Scientist: This site mixes exposed aromatic and aliphatic side chains with charged groups and open backbone. How does a small helical binder cover the greasy parts without burying polar groups unpaired? The target is a cyanobacterial Hfq-related domain-containing protein.

Target sequence: MAITDFDTSLPSIRQVQNLIKQAAALDFKLVTGDLIKGRILWQDPDCICVVDENSQQITIWKSAIAYFKSVNG

Starting minibinder: GEEFEEEEEGLSAEDMERVRDLFENYADSLDNLARYALEQGESRAEARRELRALYRMFVRSIRRMRMPPAARRVLLRQFRRHYRRLLRRLA

Computed backbone of the complex, before any changes:
Amino acid sequence: MAITDFDTSLPSIRQVQNLIKQAAALDFKLVTGDLIKGRILWQDPDCICVVDENSQQITIWKSAIAYFKSVNG
Amino acid sequence: GEEFEEEEEGLSAEDMERVRDLFENYADSLDNLARYALEQGESRAEARRELRALYRMFVRSIRRMRMPPAARRVLLRQFRRHYRRLLRRLA
Repeated sequence: MAITDFDTSLPSIRQVQNLIKQAAALDFKLVTGDLIKGRILWQDPDCICVVDENSQQITIWKSAIAYFKSVNG
Repeated sequence: GEEFEEEEEGLSAEDMERVRDLFENYADSLDNLARYALEQGESRAEARRELRALYRMFVRSIRRMRMPPAARRVLLRQFRRHYRRLLRRLA
């Protein structure tokens, strides 16, 4: 049985892995309209955990993210 | 990431590569949490407690994934080894 649930060969999952390694500052736009600013601590198949500007850990369901982008200084 | 050094009978080279990639995701995430905790001035004991909580959550995630039993065994064994090494660094 092949490994299929969290396929790290997928570009989007690999992109997030790289952003975790880089501790990149990101903006997350949620489908609710909310904006979360922070860096990714970890991901699993369903979620991304972000630490925001107030050092609060926020676990976001991936399906709730409309888009995210790098913050250019 | 730590070197991934284990082989398991019954897994193709392709399956082993996927297991290695999964390992790197979880291992890098633990490393990042540990680094973040120390950057925030947390004690080593506090960092270890947070690592344990995340480690347990990741183990549950891995156990729920659809994968060959041999692949799961290799992944969990290598991930546990990494976690223990990281705890020693925070001792």

Colleague: It starts with its first helix lying across the target's F6, W42 and L41, its second helix against W42, and the following loop beside the target's N-terminal residues. All structures and binding effects here are inferred by computation, not observed.

Scientist: Each candidate alters the binder and is compared with the running best, initially the starting design. What about Y26→S/L54→Q, one substitution in each helix?

Colleague: Predicted binding is weaker. Y26 grazes the target's F6, Q43 and P45, while L54 rests on its W42. Both replacements give up hydrophobic surface, but the candidate has no reliable pose, and the pairing hides which one matters.

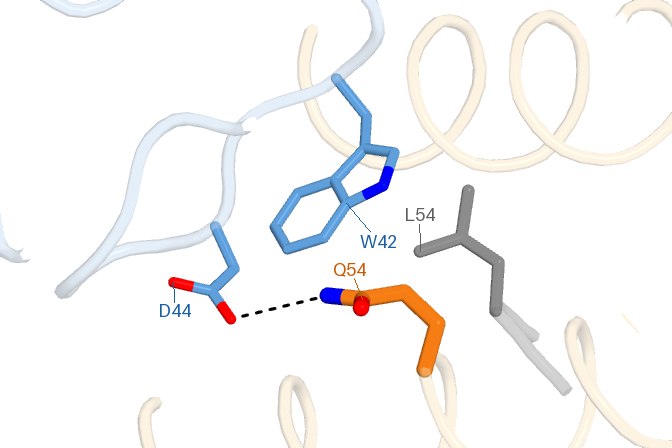
L54→Q near target W42 and D44, with the old side chain gray, the new one orange and target residues blue. Each close-up shows one of several predicted models, with close polar atoms joined by dashes; a bond that most other predictions lack is treated as absent in the text.

Scientist: And F58→M, in the second helix?

Colleague: Computed binding hardly moves. F58 lies against the target's W42. Methionine might supply similar greasy bulk, but the pose is too uncertain to tell.

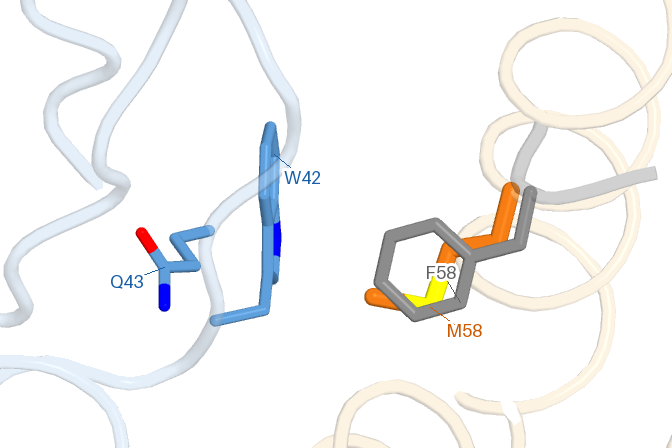
F58→M beside target W42 and Q43.

Scientist: What happens with S29→F/F58→L?

Colleague: That is expected to hurt. Both original residues touch the target's W42, and the candidate cannot be placed with confidence. A ring replacing the small serine may crowd the first helix, though the leucine could also contribute.

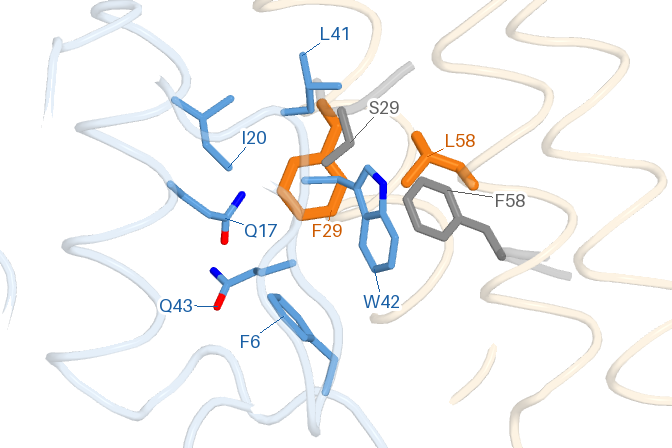
S29→F/F58→L with target F6, Q17, I20, L41, W42 and Q43.

Scientist: How about R35→M/Q40→G, late in the first helix?

Colleague: Predicted binding is about the same. R35 sits near the target's like-charged R39, and Q40 hydrogen-bonds to its S55; neither replacement holds a contact. Binder E39 also loses its salt bridge to target R39, and binder D28 its packing on target K21. Relieved repulsion may offset those losses.

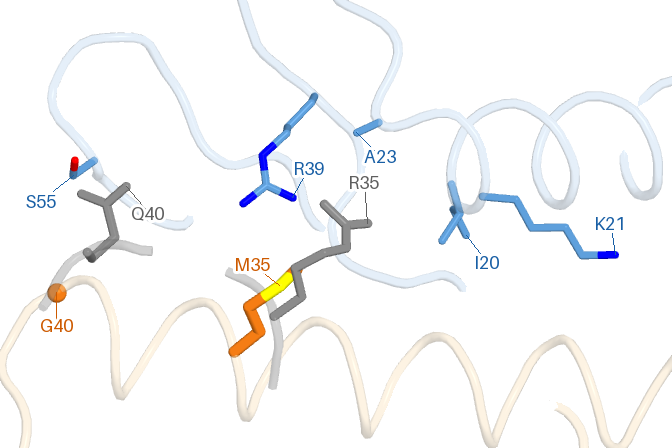
R35→M/Q40→G with target I20, K21, A23, R39 and S55.

Scientist: What does Y26→L do by itself?

Colleague: Computed binding goes down, and no dependable pose emerges. Tyrosine only brushes the target's F6, Q43 and P45, yet a smaller hydrophobic residue does not replace it. Its ring or hydroxyl may help seat the helix.

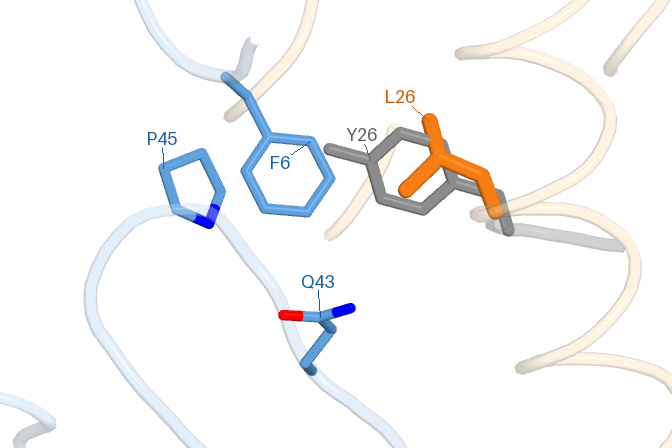
Y26→L near target F6, Q43 and P45.

Scientist: Take L33→F/M67→L, in the first helix and the loop.

Colleague: No real change is predicted. L33 skims the target's L41 and Q57, and phenylalanine settles against L41. Meanwhile, leucine at 67 gives up methionine's contact with target I3, so a gain and a loss could be cancelling.

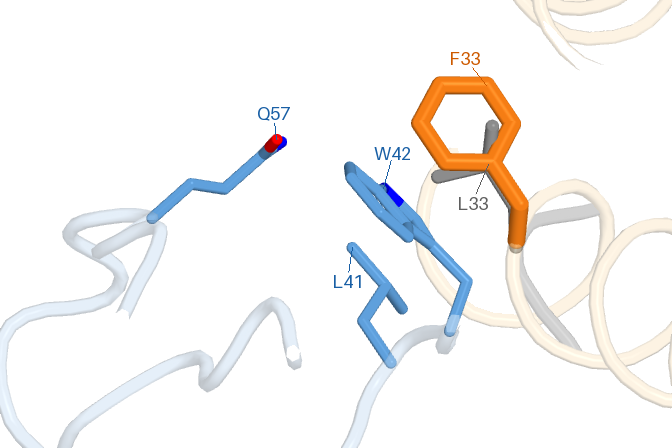
L33→F beside target L41, W42 and Q57.

Scientist: And L33→M alone?

Colleague: Computed binding stays level. Methionine also reaches the target's L41 more fully than leucine, which suggests that extra packing here is worth little.

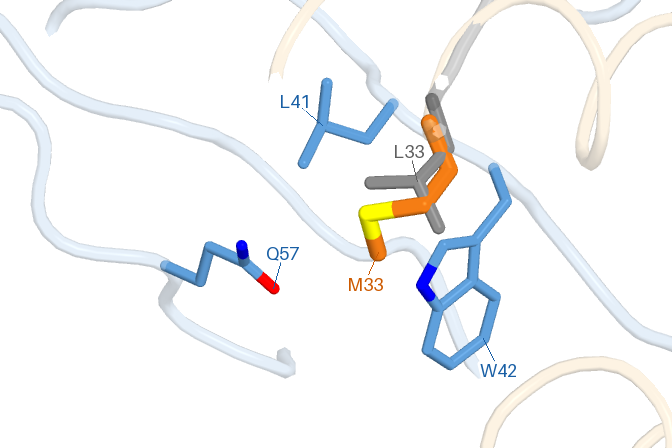
L33→M beside target L41, W42 and Q57.

Scientist: What about M65→D, in the loop?

Colleague: It is expected to help, and it becomes the running best. Methionine lies against the target's D5, F6 and P45. Aspartate instead nestles against T4 and D5, hydrogen-bonding to T4 and the D5 backbone. Binder N25 also gains a bond to the target's Q43 backbone. These polar pairings apparently outweigh the lost packing and the nearby negative charge of D5.

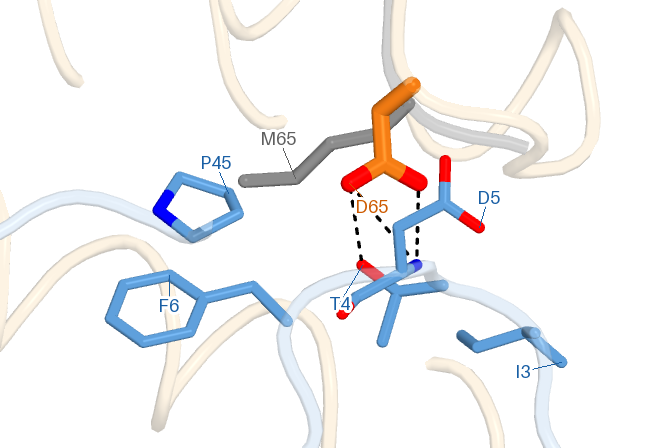
M65→D with target I3, T4, D5, F6 and P45.

Scientist: With D65 in place, how does Y36→F fare in the first helix?

Colleague: Predicted binding is stronger, so F36 is carried forward too. Tyrosine contacts the target's R39, L41 and V51; phenylalanine keeps L41 and V51 and trades R39 for S55 and Q57. Dropping the hydroxyl may let the ring settle without a polar group to satisfy. The gain comes despite a lost salt bridge between binder D28 and target K21.

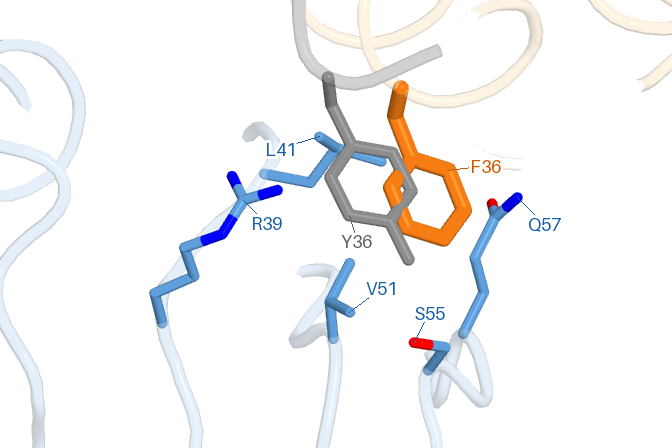
Y36→F among target R39, L41, V51, S55 and Q57.

Scientist: And N25→W, midway along that helix?

Colleague: Computed binding goes down sharply. Asparagine touches the target's F6 and hydrogen-bonds to its Q43 backbone. Tryptophan spreads over target F6, T8, I13, R14 and Q17 but forfeits that bond. In this design, broader coverage seems a poor exchange for the polar anchor.

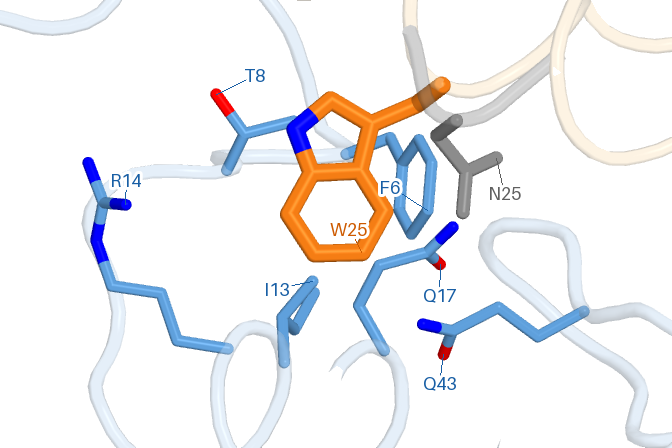
N25→W with target F6, T8, I13, R14, Q17 and Q43.

Scientist: What does L33→K give?

Colleague: Essentially unchanged predicted binding. Lysine turns a glancing contact into a hydrogen bond with the target's Q57. Binder R18 gains a bond to the target's F6 backbone and binder L22 meets target T8, but binder D65 loses its hydrogen bonds to target T4 and D5. The changes may simply balance.

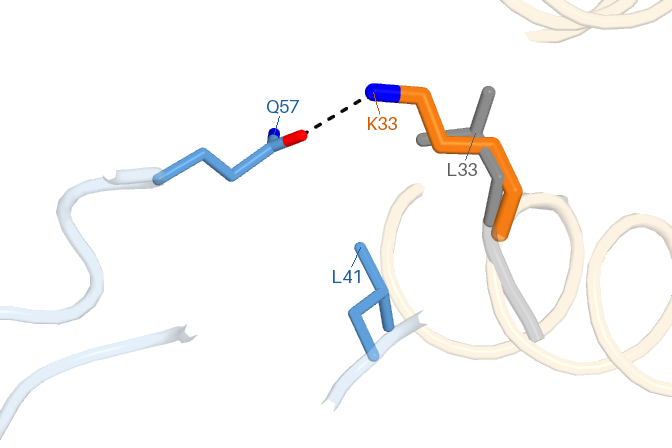
L33→K near target L41 and Q57.

Scientist: How about S29→L?

Colleague: That is expected to hurt badly. Serine fits against the target's W42, whereas the leucine candidate has no trustworthy pose. Together with the earlier pair containing S29→F, this suggests little room for bulk.

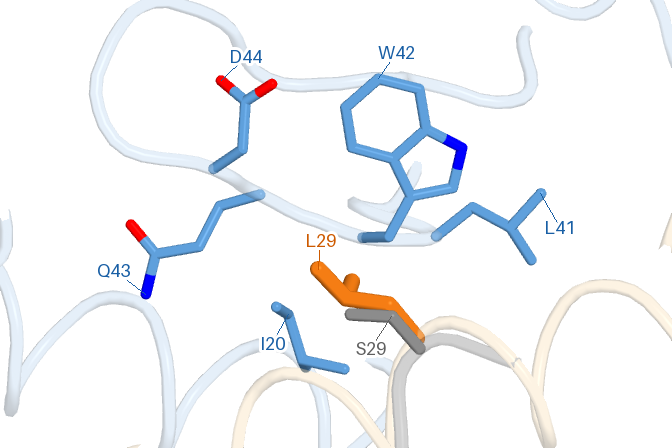
S29→L laid onto the earlier design's pose, with target I20, L41, W42, Q43 and D44.

Scientist: What about E50→W, in the second helix?

Colleague: Predicted binding weakens. Both side chains merely graze the target's Q57, so the large ring finds no new surface. Binder S61 gains a hydrogen bond to target D44, while binder N32 stops packing against target L41. These contacts offer no clear explanation.

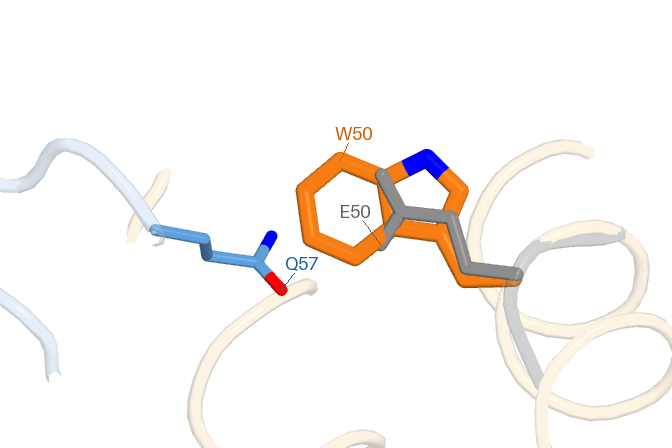
E50→W near target Q57.

Scientist: And E24→Q, in the first helix?

Colleague: It is expected to make no difference. Neither side chain holds a lasting contact with the target, so the charge here seems unimportant.

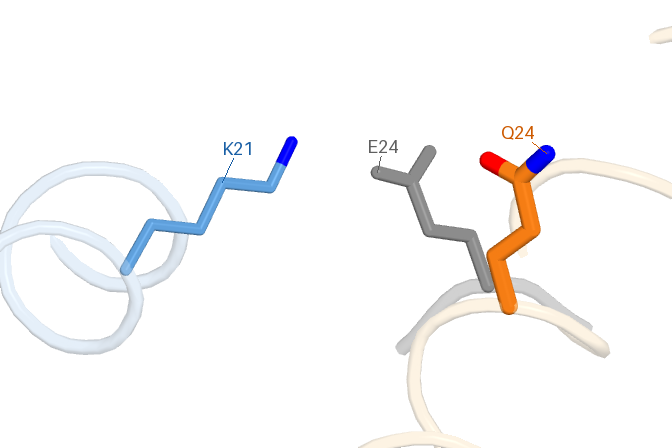
E24→Q with target K21.

Scientist: What comes of E50→D?

Colleague: Computed binding goes down. The shorter acid loses the faint touch on target Q57, and the pose shifts. The target's F6 now meets binder R18, V19 and M67 instead of N25 and Y26, and N25 loses its bond to the target's Q43 backbone. Why the binder moves is unclear, but keeping the charge is evidently not enough.

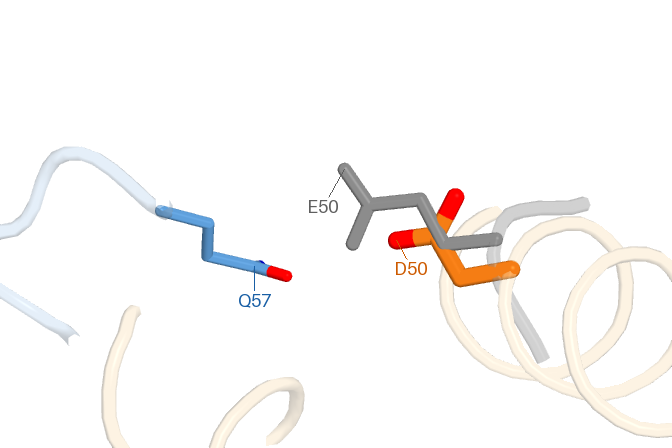
E50→D near target Q57.

Scientist: How does M57→R do, further along the second helix?

Colleague: Predicted binding is stronger, and this is the new running best. Arginine preserves methionine's packing on the target's W42 and adds a salt bridge to its D44. Binder S61 also comes to rest on target P45. A long side chain with a positive tip plausibly suits an aromatic ring with an acid next to it.

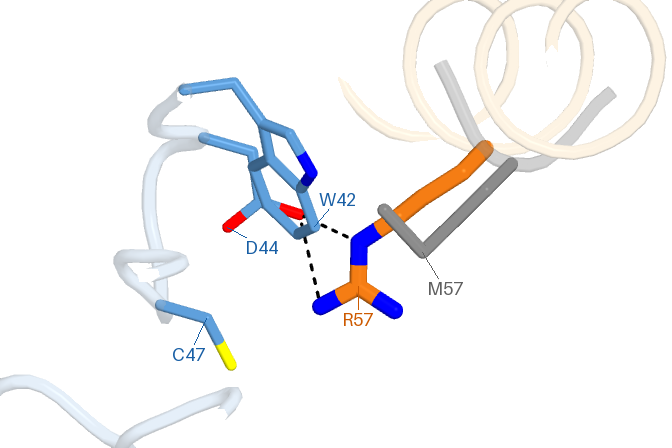
M57→R with target W42, D44 and C47.

Scientist: And R18→Q/S29→G, both in the first helix?

Colleague: Computed binding goes up substantially, and both are carried forward. R18 has no steady partner, whereas glutamine hydrogen-bonds to the backbone of target M1 and I3 and lies against A2 and I3. Binder P68 joins it on I3. At 29, serine's packing on target W42 becomes glycine's light touch on L41 and W42. Securing the target's N-terminus could matter, as could making room near W42, but neither substitution is tested alone.

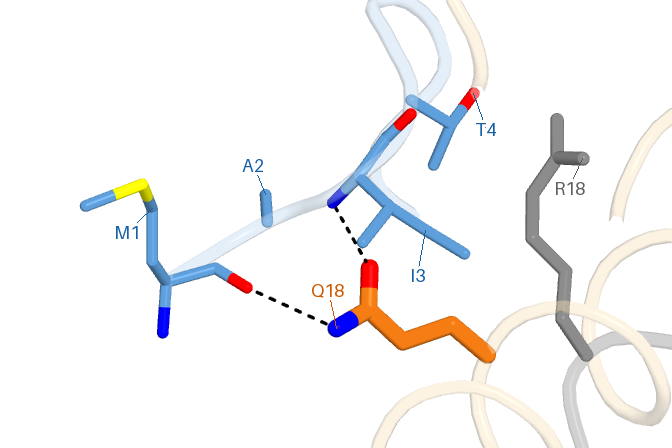
R18→Q beside target M1, A2, I3 and T4.

Scientist: What about F58→Y?

Colleague: It is expected to hurt. Tyrosine keeps phenylalanine's contacts with the target's W42 and D44 and adds a hydrogen bond to its Q43 backbone. However, binder N25 loses its own bond to that backbone, so the hydroxyl may be displacing an established partner.

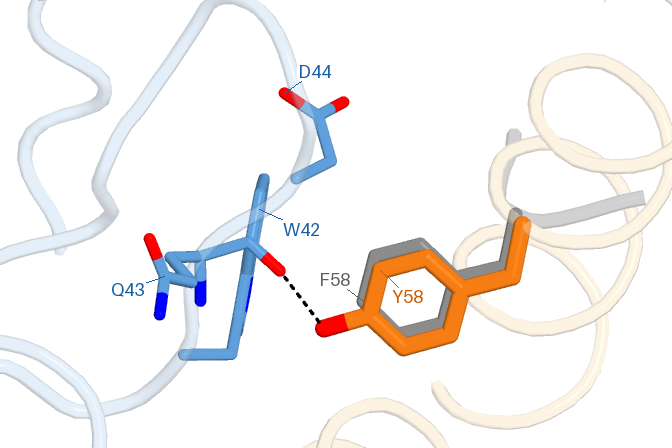
F58→Y with target W42, Q43 and D44.

Scientist: What does N25→W do on the current running best?

Colleague: Here predicted binding is about the same, so N25 stays. Tryptophan again covers the target's F6, T8, I13, R14 and Q17, giving up asparagine's bonds to Q43. Binder D21 gains a salt bridge to target R14, and binder L22 reaches target T8. Those gains, or the added support of R57, Q18 and G29, may cushion the loss. The earlier penalty therefore depends on the rest of the design.

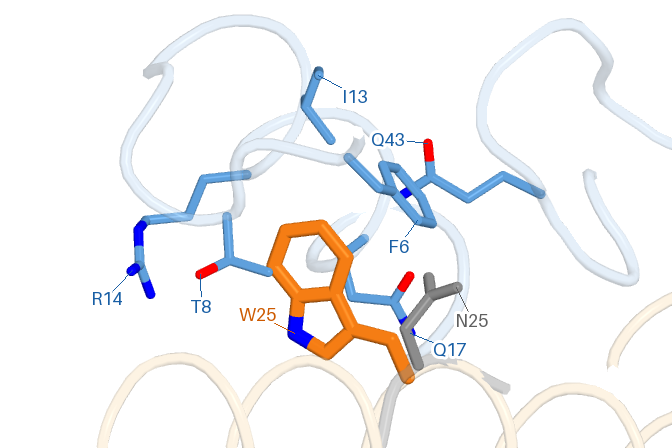
N25→W with target F6, T8, I13, R14, Q17 and Q43.

Scientist: Which design comes out best overall?

Colleague: The one carrying R18→Q/S29→G/Y36→F/M57→R/M65→D. Its predicted binding is far stronger than the starting design's, and its interface is modelled with confidence.

Final sequence: GEEFEEEEEGLSAEDMEQVRDLFENYADGLDNLARFALEQGESRAEARRELRALYRRFVRSIRRDRMPPAARRVLLRQFRRHYRRLLRRLA

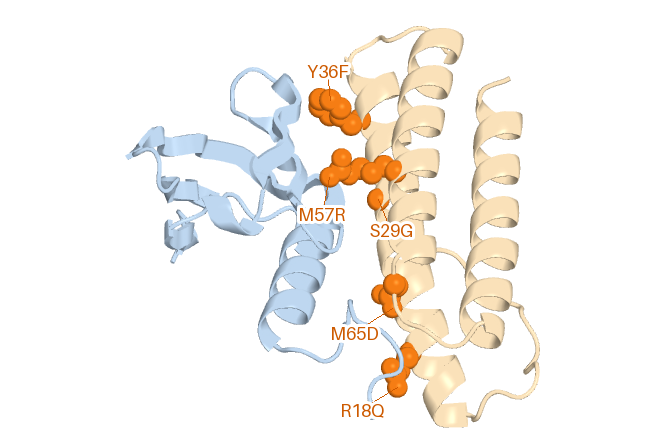
The final complex, with the target pale blue, the binder pale orange and side chains that differ from the start as orange spheres.

Scientist: So what does this target want from a binder?

Colleague: The predictions favor hydrophobic cover for its exposed rings, with well-placed polar partners alongside. Binder L54, F58 and R57 gather on target W42, and the arginine also pairs with target D44. Binder L22, N25 and Y26 cover target F6, while a plain phenyl ring at binder 36 suits target V51, S55 and Q57.

For the target's open backbone, they favor amides and a short acid. Binder Q18 bonds to target M1 and I3, binder N25 to target Q43, and binder N32 to target L41. In the loop, binder D65 and R66 hold the target's T4 to F6 stretch.

They also favor a very small residue at binder 29 and retaining Y26 and E50, while positions 24 and 33 look tolerant. The things to avoid are bulk at 29, a hydroxyl on the ring at 36 or 58, and giving up N25's hydrogen bonds just to cover more surface.